A binder at this site on the Enterobacterales arginine repressor has to cover hydrophobic side chains on strands and helices while also accommodating the polar groups of neighbouring loops. Burying hydrocarbon is generally favorable, but taking water away from an amide or a charge is costly unless a new partner replaces it.

The target sequence, possibly a single domain, was: MPTTTSPLKNLVLDVDHNDAVVVIHTSPGAAQLIARLLDSLGKSQGILGTIAGDDTIFVTPVQRLYRSEAA

The starting binder was this nanobody: QVQLQESGGGLVQAGGSLRLSCKASGITLSYARMTWYRQAPGKERELVALIWPFGSEQTVDSVKGRFTISRDNVQNTVYLEMNNLKPEDTAVYYCNAFDFLTLEEYWGQGTQVTVSS

Predicted structure:
Amino acid sequence: MPTTTSPLKNLVLDVDHNDAVVVIHTSPGAAQLIARLLDSLGKSQGILGTIAGDDTIFVTPVQRLYRSEAA
Amino acid sequence: QVQLQESGGGLVQAGGSLRLSCKASGITLSYARMTWYRQAPGKERELVALIWPFGSEQTVDSVKGRFTISRDNVQNTVYLEMNNLKPEDTAVYYCNAFDFLTLEEYWGQGTQVTVSS
Repeated sequence: MPTTTSPLKNLVLDVDHNDAVVVIHTSPGAAQLIARLLDSLGKSQGILGTIAGDDTIFVTPVQRLYRSEAA
Repeated sequence: QVQLQESGGGLVQAGGSLRLSCKASGITLSYARMTWYRQAPGKERELVALIWPFGSEQTVDSVKGRFTISRDNVQNTVYLEMNNLKPEDTAVYYCNAFDFLTLEEYWGQGTQVTVSS
């Protein structure tokens, strides 16, 4: 899992949120690839899931953290 | 360059309290999911609590009601308030950041918490 330097970081243009989700705006065409990276973090990292369009990702948190498995 | 510096660990009697701090530099906490992990001797590192950019915070069941994560975006600092400490809470506690703007993960060096019976 890439955890140091990501070649995708230049494609994220903005991060915002409301009371429930993180909203990520990306360069056109980049959202699905970045969303796959975020999905790889999984529920043990608090992410229930993502949905991506062409240039926008919604990241949704789990409602409840369970004890994580060993890293 | 991003740095996370933990502080506030130490030796405390069971039932006592400690507050850990994690001062961040080189990132903006409002774009990051901040997490506390701990690792006890002979065990694997485990997640303890996290806080989202929108302020929602979550803790694992084993510390629920005893530990509270919070942050101060002006001071760029994350806290872990630990109450009613137990010997099983003895571990090195690590601050972790996932920055949604850069898609990078960062780790602090850790701070030792020792709870004596």

All structures and all gains or losses in binding came from computation, with no experimental check. Residues are numbered sequentially along each chain, not by an antibody scheme. Every replacement was in the binder, and each step was made from and compared with the best design so far, called the reference.

## Step 1: position 102

Thr102Ser left the score about level. In CDR3, threonine had rested against target Lys9, whereas serine only grazed target Ser6 and Lys9. Binder Asp61 also lost its salt bridge to target Arg64, at no evident net cost. The starting design remained the reference.

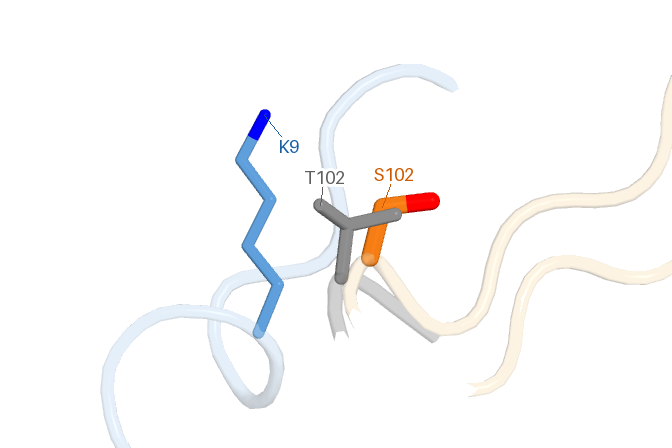
Thr102Ser beside target Lys9, with the old side chain in gray, the new one in orange and the target in blue. These views use one predicted model apiece and draw its polar contacts as dashes; some don't hold up in repeat predictions, and the text doesn't count them.

## Step 2: positions 31 and 103

Tyr31Phe with Leu103Tyr was inferior by the score and was dropped. Tyr31 in CDR1 had contacted target Val15, and Leu103 in CDR3 had sat among target Leu8, Val12, Ile34 and Leu37. The variant could not be placed reliably. A bulky phenol may have suited that aliphatic patch poorly, but neither replacement was tested alone.

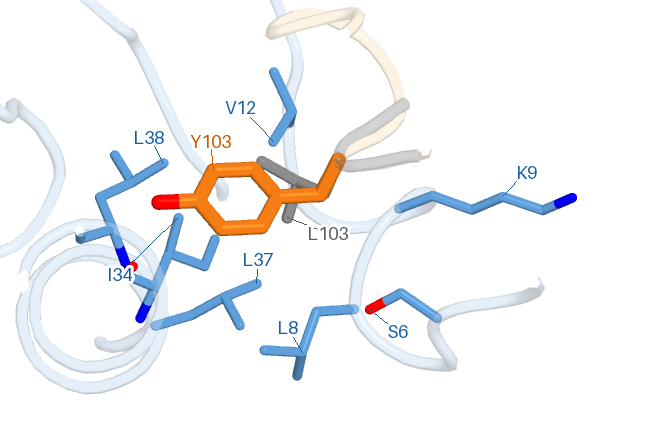
Leu103Tyr laid onto the earlier pose, near target Leu8, Val12, Ile34 and Leu37.

## Step 3: positions 52, 59 and 104

Together, Trp52Tyr, Thr59Ile and Glu104Gly were predicted to destabilize the complex, and none was kept. No dependable pose emerged. Trp52 in CDR2 had spanned target Val22, Gly46, Ile47, Val59 and Pro61, while binder Thr59 and Glu104 had made only glancing contact. That made the lost indole the likeliest cause.

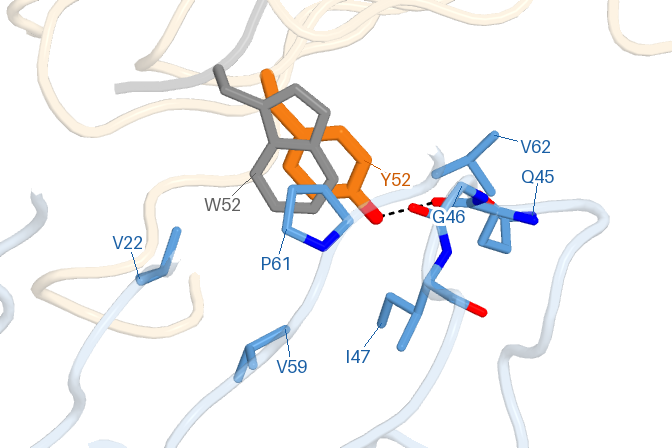
Trp52Tyr among target Val22, Gly46, Ile47, Val59 and Pro61.

## Step 4: position 33

With Arg33Asn, the modelled interface improved greatly, giving a new reference. Both side chains hydrogen-bonded from CDR1 to the backbone of target Gln45, so asparagine plausibly did the same job without confining a long, charged chain. Binder Tyr37 switched its hydrogen bond from target Gln45 to the Ser44 backbone, binder Leu50 moved from target Leu65 to Gln45, and binder Trp52 gained contact with target Thr60.

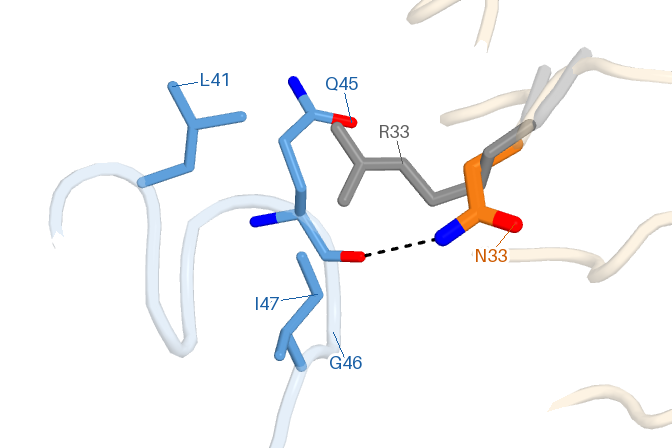
Arg33Asn beside target Leu41, Gln45, Gly46 and Ile47.

## Step 5: position 58

Gln58Val was superior by the score and was carried forward. In the reference, this CDR2 glutamine had leaned on target Leu65. Valine kept that contact and added target Gln63, while binder Leu50 reached target Gly46. A compact, less flexible side chain may have fitted this loop more economically.

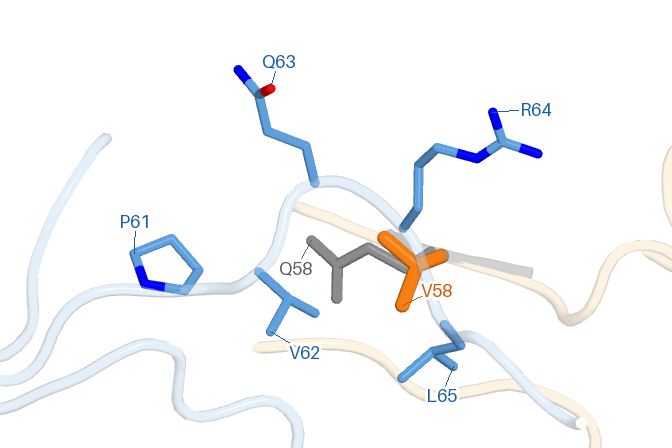
Gln58Val against the target stretch from Pro61 to Leu65.

## Step 6: positions 32 and 102

Ala32Ser with Thr102Ser made no appreciable difference to the score, so the reference stood. Binder position 32 had no persistent target contact in either form, and position 102 only brushed target Lys9. Binder Val60 lost contact with target Arg67, apparently with little consequence.

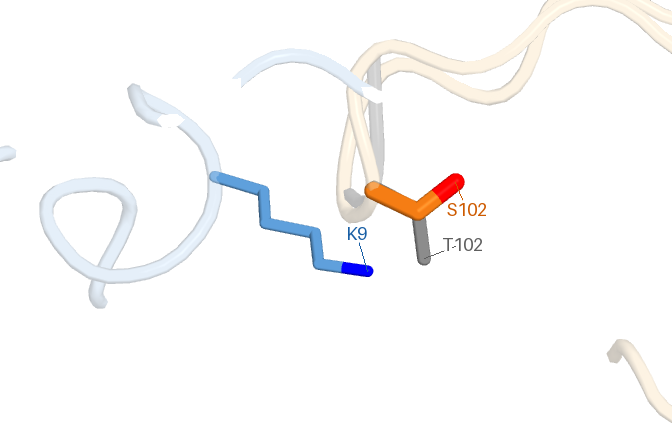
Thr102Ser next to target Lys9.

## Step 7: position 100

The modelled interface deteriorated sharply with Phe100Ile, which was discarded. The CDR3 ring had joined target Val15, Val22, Ile24 and Val59 on the strands with Leu38 on a helix. Isoleucine yielded no trustworthy pose. Since it is also hydrophobic, the reach and flat shape of phenylalanine probably mattered.

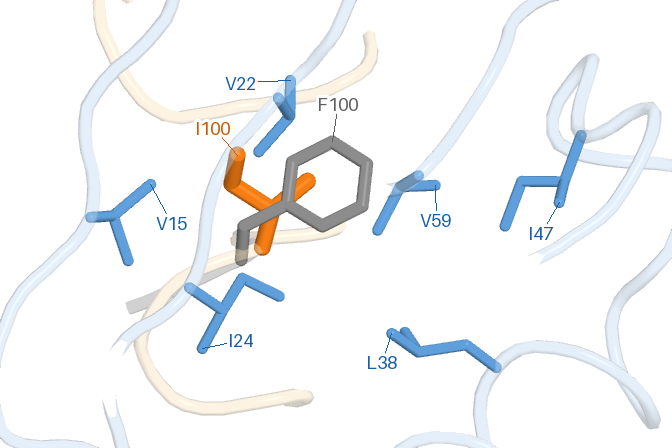
Phe100Ile laid onto the earlier pose, among target Val15, Val22, Ile24, Leu38 and Val59.

## Step 8: position 50

Leu50Thr was far inferior by the score and was not retained. Leucine in CDR2 had covered target Gln45 and Gly46, but the shorter, more polar threonine scarcely reached Gln45, probably leaving the loop underpacked. New contacts elsewhere, including a salt bridge from binder Glu46 to target Arg67, did not compensate, and binder Arg38 now lay near that same positive charge.

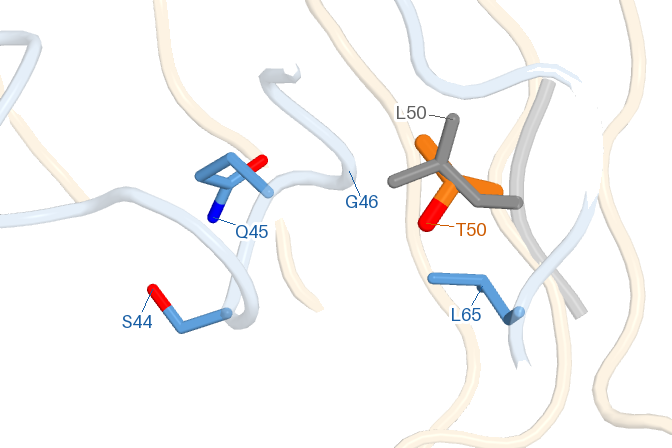
Leu50Thr near target Ser44, Gln45, Gly46 and Leu65.

## Step 9: position 96

Asn96His left predicted stability essentially unchanged and was not adopted. The CDR3 asparagine had hydrogen-bonded to target Gln45, which histidine only skimmed. Binder Glu105 lost its bond to Gln45 too. These bonds may have been worth little more than the bonds to water that could replace them.

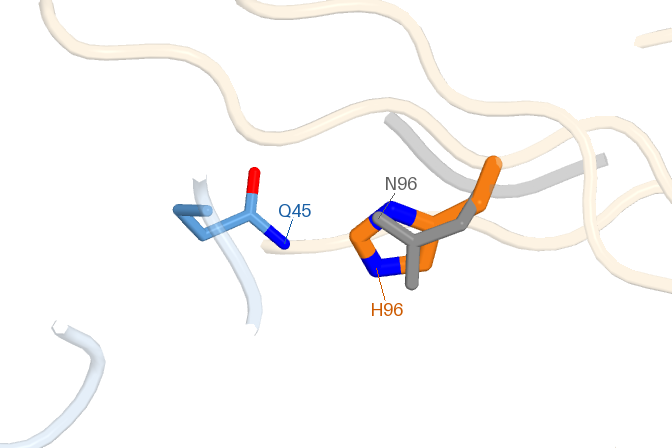
Asn96His beside target Gln45.

## Step 10: positions 31 and 52

Combining Tyr31Phe and Trp52Tyr was predicted to destabilize the complex severely, so the reference stayed. Binder Tyr31 had touched target Val15 and His17, and binder Trp52 had covered the patch around target Ile47 and Pro61. The variant's placement was uncertain. Both replacements had appeared in earlier unfavorable combinations, so their shares remained unresolved.

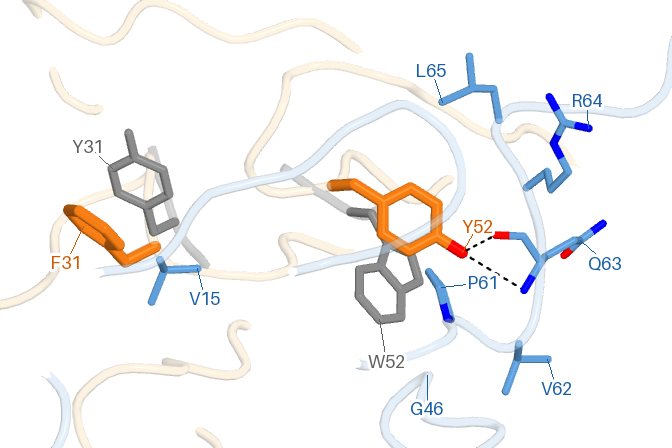
Trp52Tyr and Tyr31Phe with target Val15, Gly46 and Pro61 to Leu65.

## Step 11: position 50

Leu50Tyr made the modelled interface deteriorate greatly and was set aside. Tyrosine kept contact with target Gly46 and hydrogen-bonded to the target Val62 backbone, but gave up target Gln45. Binder Leu47 and Val58 came off target Leu65, and binder Val60 off target Arg67. With threonine seemingly too small and tyrosine too bulky, the space appeared to suit leucine.

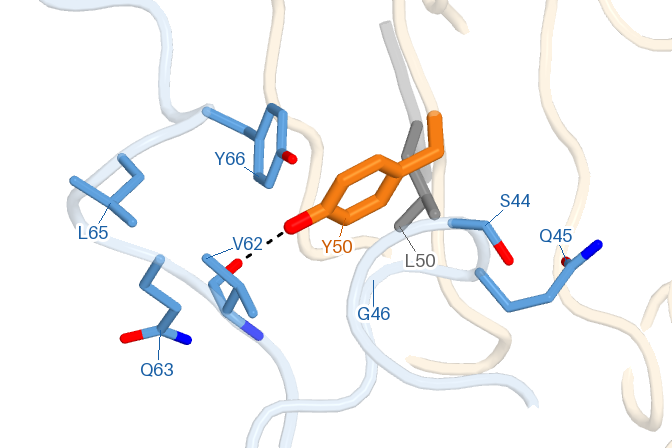
Leu50Tyr among target Gln45, Gly46, Val62 and Leu65.

## Step 12: positions 31, 57 and 105

Tyr31Val, Glu57Thr and Glu105Gln were jointly predicted to stabilize the complex, and all entered the reference. Binder Val31 retained target Val15 but not His17, position 57 still lacked steady contact, and position 105 traded its hydrogen bond to target Gln45 for light contact with Leu41 and Gln45. Binder Val58 gained target Val62 and Arg64, while binder Leu50, Phe54 and Phe100 lost some packing. These mixed changes did not clearly explain the gain.

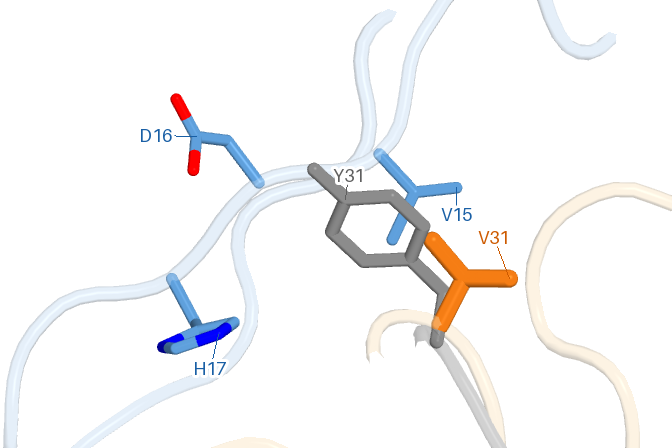
Tyr31Val beside target Val15, Asp16 and His17.

## Step 13: positions 33 and 101

By the score, Asn33Gln with Leu101Met was far inferior, and both were dropped. Glutamine still bonded to the target Gln45 backbone, and methionine in CDR3 added target Asp14 to the existing Val15 contact. However, binder Tyr37 and Leu47 lost their hold on target Ser44, and Leu47 lost a backbone hydrogen bond to target Glu69. The longer amide may have displaced the framework, though methionine could have contributed.

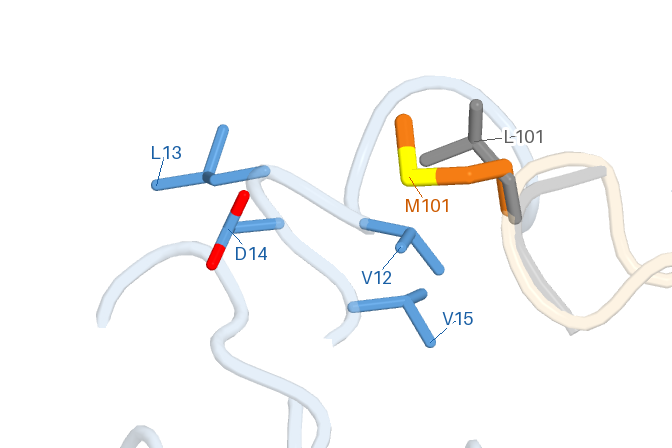
Leu101Met along target Val12, Leu13, Asp14 and Val15.

## Step 14: positions 54 and 104

A large destabilization was predicted for Phe54Ile with Glu104Asp, leaving the reference in place. In CDR2, isoleucine kept the ring's contacts with target His17, Asp19 and Ala20 but lost Val21, Val22 and Pro61. In CDR3, the shorter aspartate lost the salt bridge to target Lys9. Either loss of reach could have been responsible.

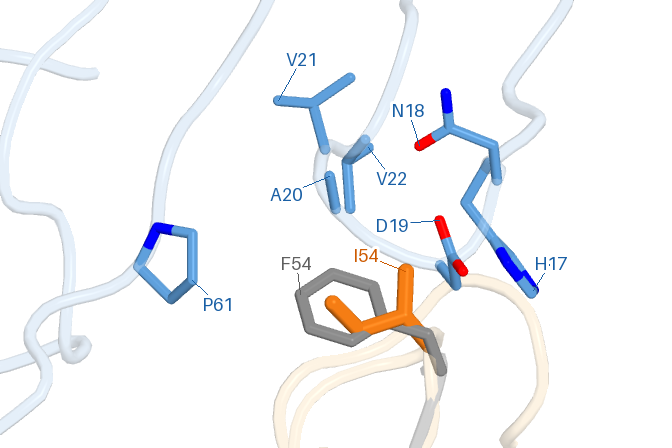
Phe54Ile against target His17 to Val22 and Pro61.

## Step 15: positions 54 and 103

With Phe54Pro and Leu103Ser, the modelled interface deteriorated severely, and neither was kept. Proline reached only target His17, Asn18 and Asp19, missing the ring's hydrophobic partners. Serine hardly met the target Val12, Ile34 and Leu37 patch that leucine had filled, and the backbone hydrogen bond to target Thr5 disappeared. Reduced hydrophobic burial at one or both positions was the likely cost.

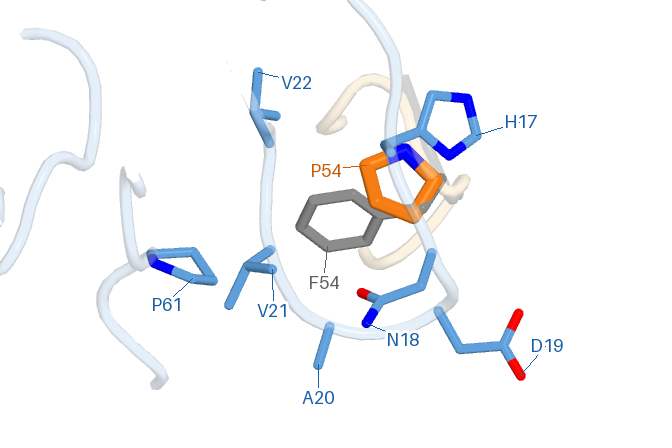
Phe54Pro beside target His17 to Val22 and Pro61.

## Step 16: positions 29 and 35

Leu29Phe with Thr35Phe was superior by the score and became the reference. In CDR1, position 29 had no lasting target contact before or after, whereas Phe35 lay against target Gln45, which threonine had only grazed. Binder Leu50 regained target Gly46, and binder Trp52 hydrogen-bonded to that glycine's backbone. Binder Tyr37 returned from target Ser44 to Gln45. Closer enclosure of this loop may have helped, although Phe35 was not tested separately.

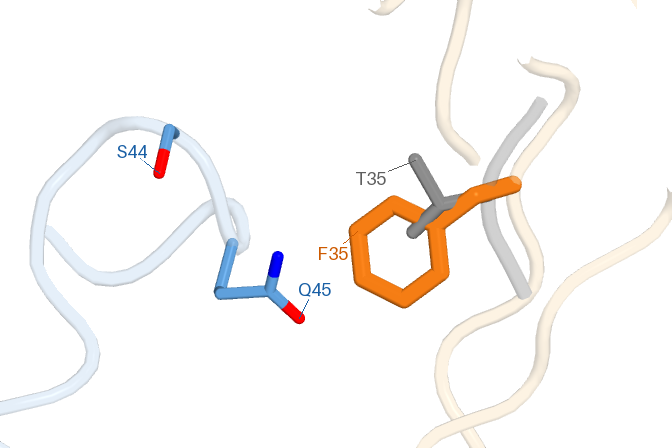
Thr35Phe next to target Ser44 and Gln45.

## Step 17: position 52

Trp52Phe was predicted to destabilize the complex, so tryptophan stayed. Phenylalanine retained target Gly46 and Pro61 but lost Val22, Ile47, Val59 and Thr60, along with the hydrogen bond to the Gly46 backbone. This lone replacement suggested that the indole's breadth, and perhaps its NH group, mattered.

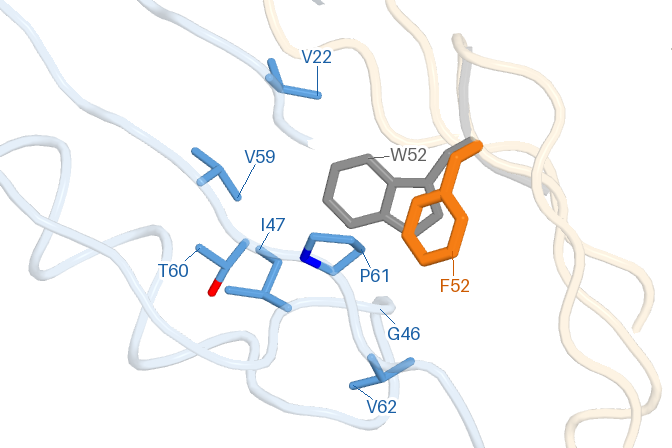
Trp52Phe among target Val22, Gly46, Ile47, Val59, Thr60 and Pro61.

## The resulting design

The best design came from step 16 and carried Leu29Phe, Tyr31Val, Arg33Asn, Thr35Phe, Glu57Thr, Gln58Val and Glu105Gln. It was far superior to the start by the score, with a confidently predicted interface.

Its sequence was: QVQLQESGGGLVQAGGSLRLSCKASGITFSVANMFWYRQAPGKERELVALIWPFGSTVTVDSVKGRFTISRDNVQNTVYLEMNNLKPEDTAVYYCNAFDFLTLEQYWGQGTQVTVSS

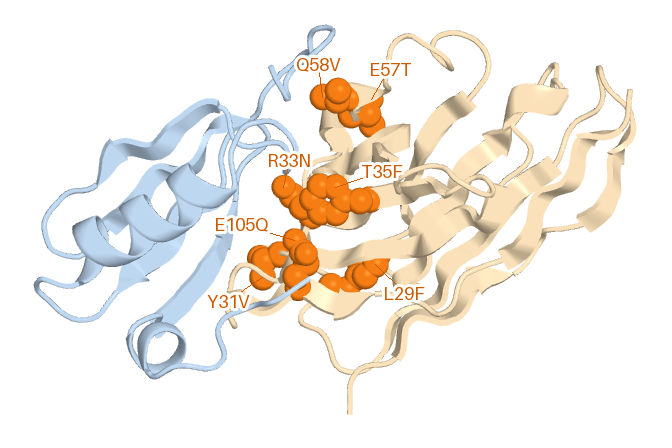
The final complex, with the target in pale blue, the binder in pale orange and side chains that differ from the start as orange spheres.

## What the predictions favored

The predictions favored large hydrophobic side chains over the target's strands and helices, most clearly binder Trp52 and Phe100. Binder Phe54 and Leu103 appeared to extend that coverage, though they were only changed in combinations. Around target Gln45 and Gly46, the preferred binder residues were a short neutral amide at 33 and leucine at 50, with phenylalanine at 35 a probable help. Compact valine at 58 suited the target loop around Leu65.

Binder positions 32, 96 and 102 tolerated the replacements tried. The changes to avoid, by these predictions, were shrinking the central aromatics, moving position 50 away from leucine's size and character, and giving up established packing for a new hydrogen bond or salt bridge.